# Mutations in a minibinder against an acyl carrier protein

The binder covers a helix and its adjoining loops on the acyl carrier protein of a Bacillota bacterium, a surface that mixes charged and nonpolar side chains. It is a 71-residue minibinder that meets this surface with its second and third helices. All structures and binding outcomes here are predictions, with no experimental measurements behind them.

Target sequence: MAGTKGKADEVFAKVKEIIIREARVDEASVTPDATMNDLYADSATRMSIGDELDREFELGILDVDLAEDTTVQDIVDFIMEQLGESE

Starting binder sequence: SRAARELQAYLERVRRRYPDSPEMHRLYDMVMRHIADAEGAPASQIREMFRLAERKVREIERARARRRRSQ

Here is the predicted structure of the unmutated complex.
Amino acid sequence: MAGTKGKADEVFAKVKEIIIREARVDEASVTPDATMNDLYADSATRMSIGDELDREFELGILDVDLAEDTTVQDIVDFIMEQLGESE
Amino acid sequence: SRAARELQAYLERVRRRYPDSPEMHRLYDMVMRHIADAEGAPASQIREMFRLAERKVREIERARARRRRSQ
């Protein structure tokens, strides 16, 4: 429990930075419950965020797909699963 | 729209060139979903999606070439 929480906080911070940059939203808007639609992420923006996540975390998953209803927490959970398996 | 059809045509050519690539098939499916979600989007958004798709295709091509050389 303890070690995983610290890593999740780091992943959240990086995901938030990517979202702020790509969707051009305020930091305060990027909450765990916010969906891509809440953040006004159109299809090109969602593809761009997915691409940046793949690159940032070296996922090797070229089809990272963010739906309109995908939350920020969903993204963090997904990345944590991928990193846990890689580590 | 014309931009969407051009992107679709590109993806079809890529799929035909690499028919045995699961990565290319998954990329095709993903981008097609985004095209459908982008109903009515301006051409500039579709062109941005096109650039991203081209980038990912090149990444898959590089990864495939590396695997073939190591086999």

Each step mutates the best design so far and is compared with it.

## Step 1: R62E

Binder Arg62, in helix 3, has no steady contact with the target. The R62E variant shows no gain and no loss in predicted binding, although its placement on the target is uncertain. Arg62 stays.

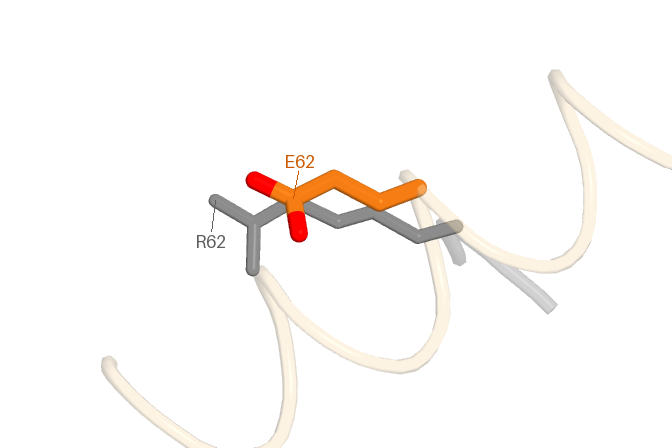
R62E, with no target residue near enough to draw; close-ups show the old side chain in gray, the new one in orange and target residues in blue. Only one of the repeated predictions is pictured each time, with dashes for its possible hydrogen bonds; some don't hold up in repeat predictions, and the text doesn't count them.

## Step 2: E39P

Binder Glu39 lies in a loop and does not steadily touch the target. The E39P variant's modelled hold is neither firmer nor looser. Proline makes no lasting contact either, which probably explains the tolerance, and the mutation is not carried forward.

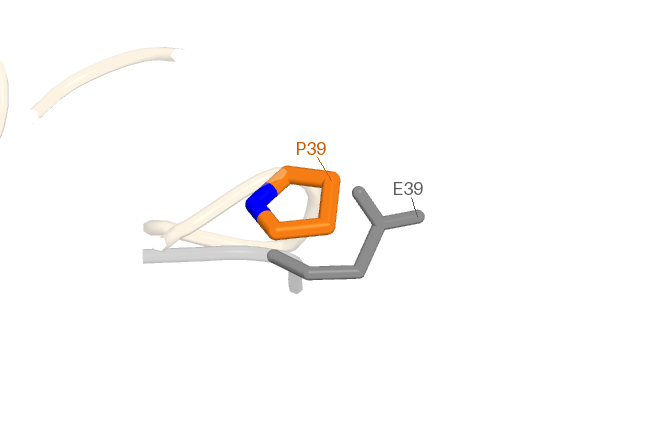
E39P, with no target residue close enough to show.

## Step 3: L52K and I60V

In binder helix 3, Leu52 rests against target Met47 and Ser48, and Ile60 against target Leu62. For predicted binding, the pair of mutations is detrimental and is discarded. No reliable arrangement of the complex emerges. Lysine brings a charge to a largely nonpolar contact and valine shortens another, so either could be responsible.

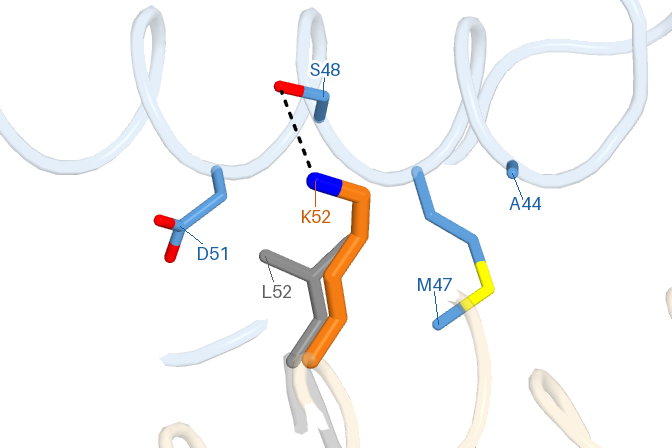
L52K beside target Ala44, Met47, Ser48 and Asp51.

## Step 4: L52P

Binder Leu52, the partner of target Met47 and Ser48, now changes alone. The model suggests that L52P leaves affinity lower than before, so leucine stays. The variant has no well-defined bound position. Proline probably both removes leucine's packing and disturbs helix 3, since it cannot donate a backbone hydrogen bond.

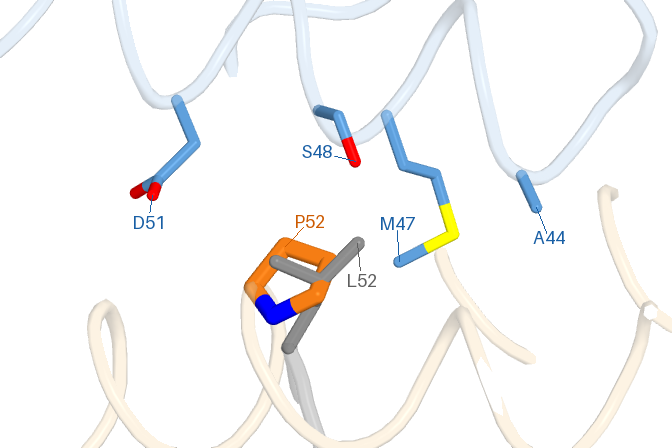
L52P beside target Ala44, Met47, Ser48 and Asp51.

## Step 5: Q45M and L52F

Binder Gln45, in helix 3, touches target Asp42 and hydrogen-bonds to the Ser43 backbone, while binder Leu52 meets Met47 and Ser48. Together, Q45M and L52F are predicted to reduce affinity, and neither is kept. The new contacts are uncertain. Methionine cannot reproduce glutamine's hydrogen bond and phenylalanine may fit poorly, but the two effects are not separated.

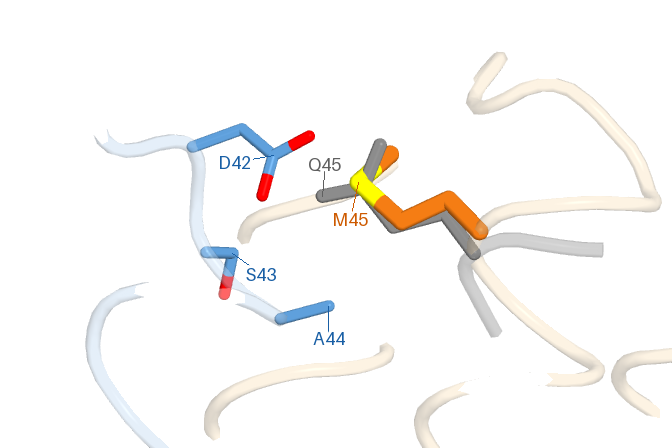
Q45M with target Asp42, Ser43 and Ala44.

## Step 6: H25N

Binder His25, in helix 2, makes no persistent target contact. The H25N variant neither gains nor loses predicted affinity. Asparagine likewise stays out of the interface, the likely reason, and His25 is retained.

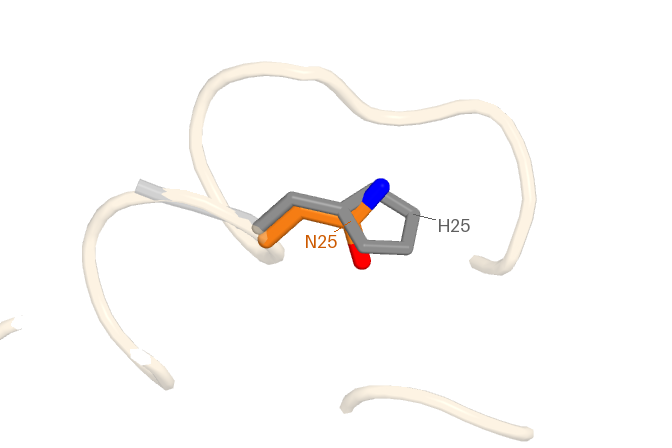
H25N, with no target residue within drawing distance.

## Step 7: R33M and Q45Y

Binder Arg33, in helix 2, forms a salt bridge with target Asp65, and binder Gln45 engages Asp42 and Ser43. The double variant's computed hold is looser, and it is set aside. It cannot be placed with confidence. Loss of the salt bridge, the bulk of tyrosine, or both could account for this.

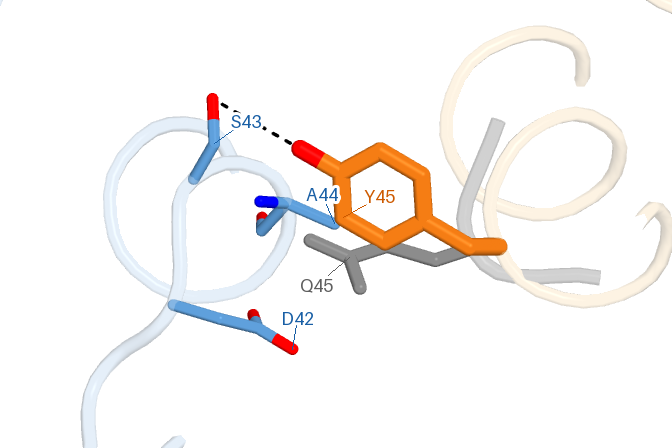
Q45Y with target Asp42, Ser43 and Ala44.

## Step 8: Q45K and K56R

Binder Gln45 contacts target Asp42 and Ser43. Binder Lys56, in helix 3, lies against target Asp51 and Leu62, with a salt bridge to the first and a hydrogen bond to the backbone of the second. For predicted binding, the two mutations together are neutral and are not adopted.

Arg56 repeats the lysine's contacts, while Lys45 pairs with target Asp42 and touches Ala44. The new salt bridge may simply offset the lost hydrogen bond to Ser43.

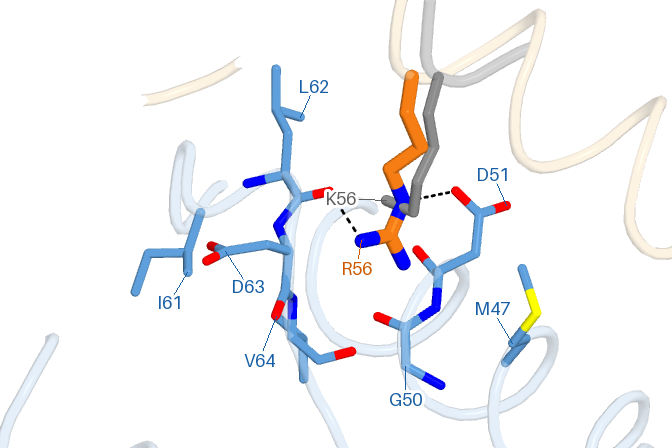
K56R among target residues including Asp51, Ile61, Leu62 and Asp63.

## Step 9: M30R

Binder Met30, in helix 2, lies against target Asp63 and Asp65. M30R is predicted to enhance affinity greatly, and the variant becomes the best design so far.

Arg30 keeps both contacts and adds salt bridges to target Asp51 and Asp63. A long, positive side chain probably suits this acidic patch better than neutral methionine. Elsewhere, binder Arg55 switches from target Asp51 to Glu52, binder Lys56 releases Asp51, and binder Ile60 gains contact with target Ile61.

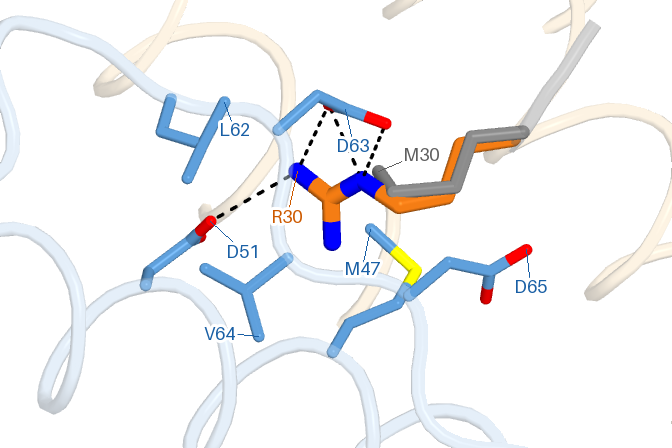
M30R among target residues including Asp51, Asp63 and Asp65.

## Step 10: E59V

Binder Glu59, in helix 3, now sits near the like-charged target Asp54 and forms a salt bridge with target Arg55. The E59V variant is predicted to bind far worse and is dropped. Its bound geometry is unresolved. Losing the salt bridge may outweigh any relief of repulsion, and valine is also a poorer helix former.

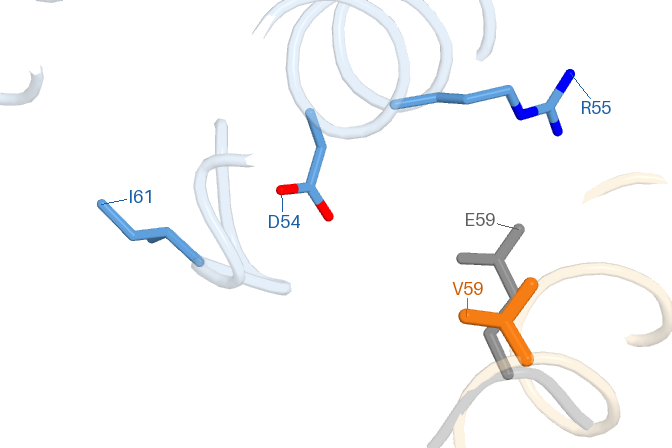
E59V near target Asp54, Arg55 and Ile61.

## Step 11: A38V

Binder Ala38, in helix 2, only grazes target Ser43. The A38V variant's modelled hold is much looser, so alanine stays. No dependable complex is obtained, and so slight a contact does not explain so large a loss. A branched side chain may crowd the interface or the binder's own fold.

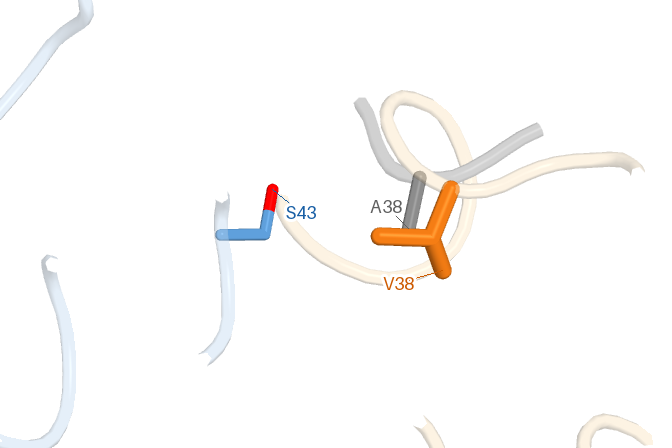
A38V next to target Ser43.

## Step 12: L27Y

Binder Leu27, in helix 2, makes marginal contact with target Asp63. For predicted binding, L27Y is beneficial, and it is carried forward with M30R.

Tyr27 settles against target Ile61, as does binder Arg26. Binder Arg30 trades target Asp63 for a salt bridge with Asp54 and a hydrogen bond to the Leu62 backbone. The gain plausibly reflects both the ring's cover of a nonpolar side chain and this rearrangement.

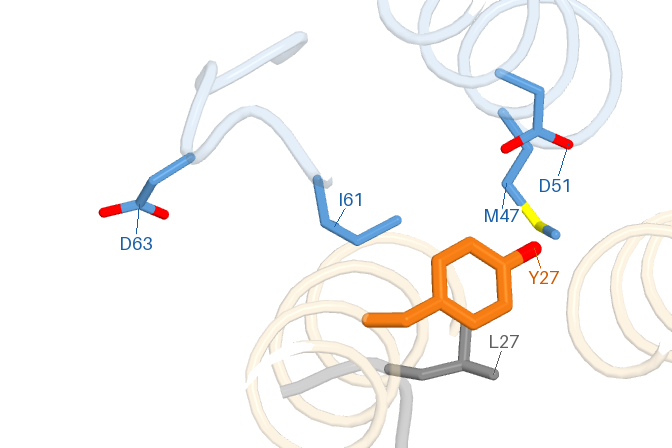
L27Y with target Met47, Asp51, Ile61 and Asp63.

## Step 13: R33K and Q45N

Binder Arg33 now pairs with target Asp63, and binder Gln45 still meets Asp42 and the Ser43 backbone. The model suggests that R33K with Q45N leaves affinity about where it was, and neither is retained.

Lys33 only brushes target Asp63 and Asp65, while Asn45 hydrogen-bonds to Ser43 and the Ala44 backbone. These bonds may compensate for the lost salt bridge, or that bridge may contribute little.

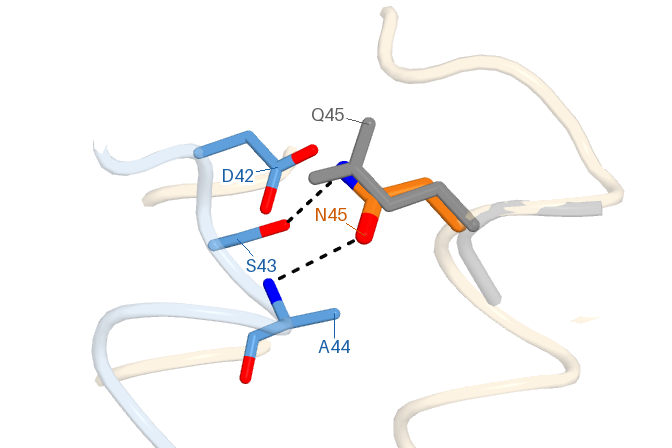
Q45N with target Asp42, Ser43 and Ala44.

## Step 14: R30E

Binder Arg30 touches target Gly50, bridges to Asp51 and Asp54, and hydrogen-bonds to the Leu62 backbone. R30E is predicted to reduce affinity sharply and is rejected. The variant finds no convincing position on the target, probably because glutamate is repelled by the aspartates that arginine attracts.

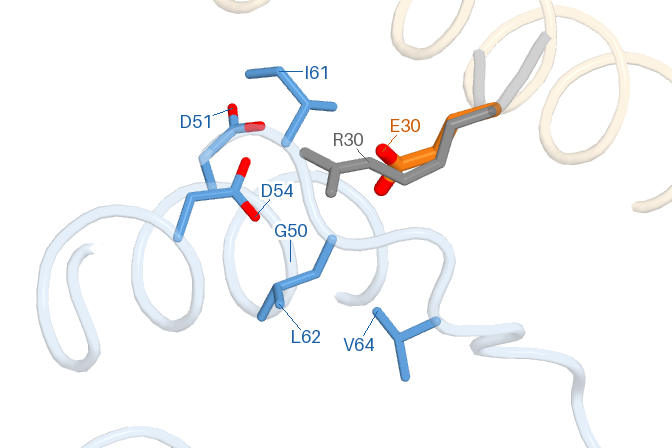
R30E, laid onto the earlier design's pose, with target residues including Gly50, Asp51, Asp54 and Leu62.

## Step 15: Y27R

Binder Tyr27 rests on target Ile61. The Y27R variant is expected to bind worse, so tyrosine stays.

Arg27 forms salt bridges with target Asp51 and Asp63, but binder Arg30 shifts from Asp51 to Asp63, and binder Glu23 and Arg26 lose their packing against Ile61. The added arginine seems to compete with Arg30 while giving up nonpolar contact.

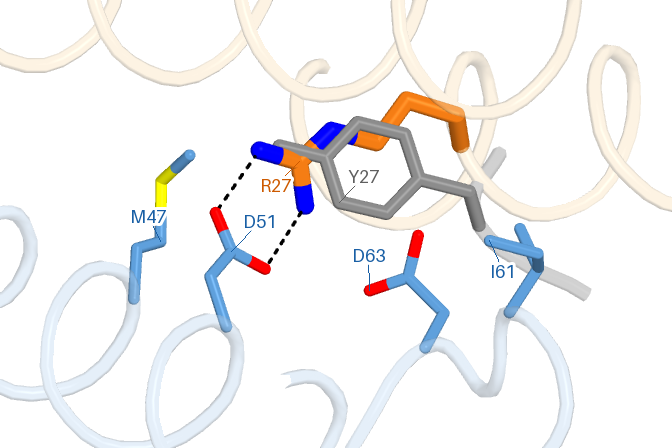
Y27R with target Met47, Asp51, Ile61 and Asp63.

## Step 16: Y27Q and R30G

Binder Tyr27 covers target Ile61, and binder Arg30 engages Gly50, Asp51, Asp54 and Leu62. The double variant's predicted hold is far looser, and it is discarded.

Gln27 and Gly30 scarcely reach target Asp63. New contacts elsewhere, including a bridge from binder Arg33 to target Asp65, apparently cannot replace the lost ones. Glycine may also weaken helix 2, but each mutation's share is unknown.

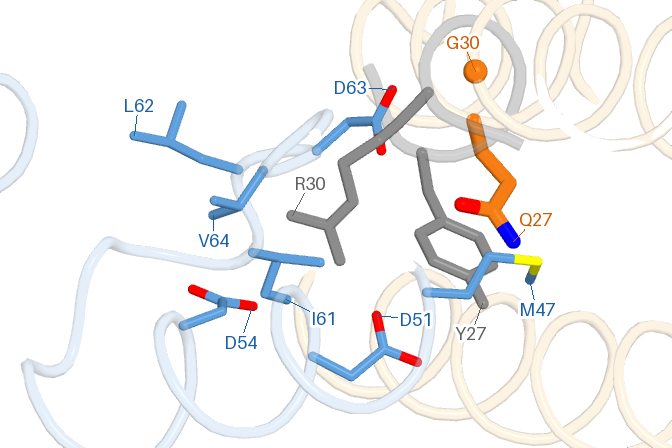
R30G and Y27Q with target residues including Asp51, Asp54, Ile61 and Asp63.

## Step 17: D37S and Q45E

Binder Asp37, in helix 2, forms a salt bridge with target Arg46, and binder Gln45 contacts Asp42 and the Ser43 backbone. For predicted binding, the pair is beneficial, and both mutations are kept.

Ser37 hydrogen-bonds to target Ser43 and Arg46. Glu45 still touches Asp42 and hydrogen-bonds to the backbones of Ser43 and Ala44. A carboxylate suits the free backbone amides at the start of a helix, which may outweigh repulsion from Asp42. Neither mutation is tested alone, so the gain belongs to the pair.

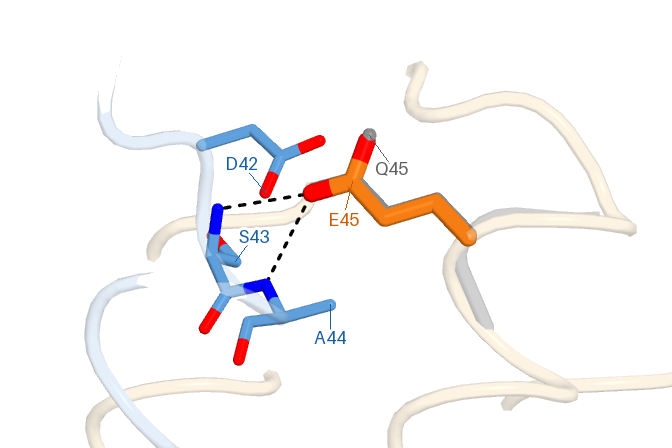
Q45E with target Asp42, Ser43 and Ala44.

## The design with L27Y, M30R, D37S and Q45E

The best design overall carries these four mutations. It is predicted to bind far better than the starting design, and its interface is modelled with confidence.

Final binder sequence: SRAARELQAYLERVRRRYPDSPEMHRYYDRVMRHIASAEGAPASEIREMFRLAERKVREIERARARRRRSQ

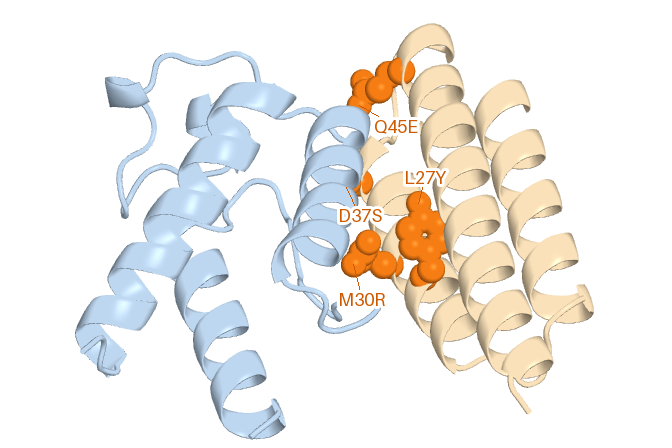
The final complex, with the target in pale blue, the binder in pale orange and side chains that differ from the start as orange spheres.

## What this target wants from a binder

The predictions favor arginine at binder position 30, reaching target Asp51 and Asp54, and tyrosine at position 27 against target Ile61. They also favor keeping Leu52, which joins binder Val31, His34 and Met49 around target Met47, along with an acidic residue at position 59 opposite target Arg55 and a small one at position 38. Near target Ser43, they favor the hydrogen-bonding combination of binder Ser37 and Glu45.

The same predictions argue against a negative charge at position 30, proline at 52, and valine at 38 or 59. Other replacements of Leu52 fare poorly too, though only paired mutations test them. Positive charge appears useful only where it is well placed: despite the acidic surface, arginine at position 27 forms new salt bridges yet lowers predicted affinity.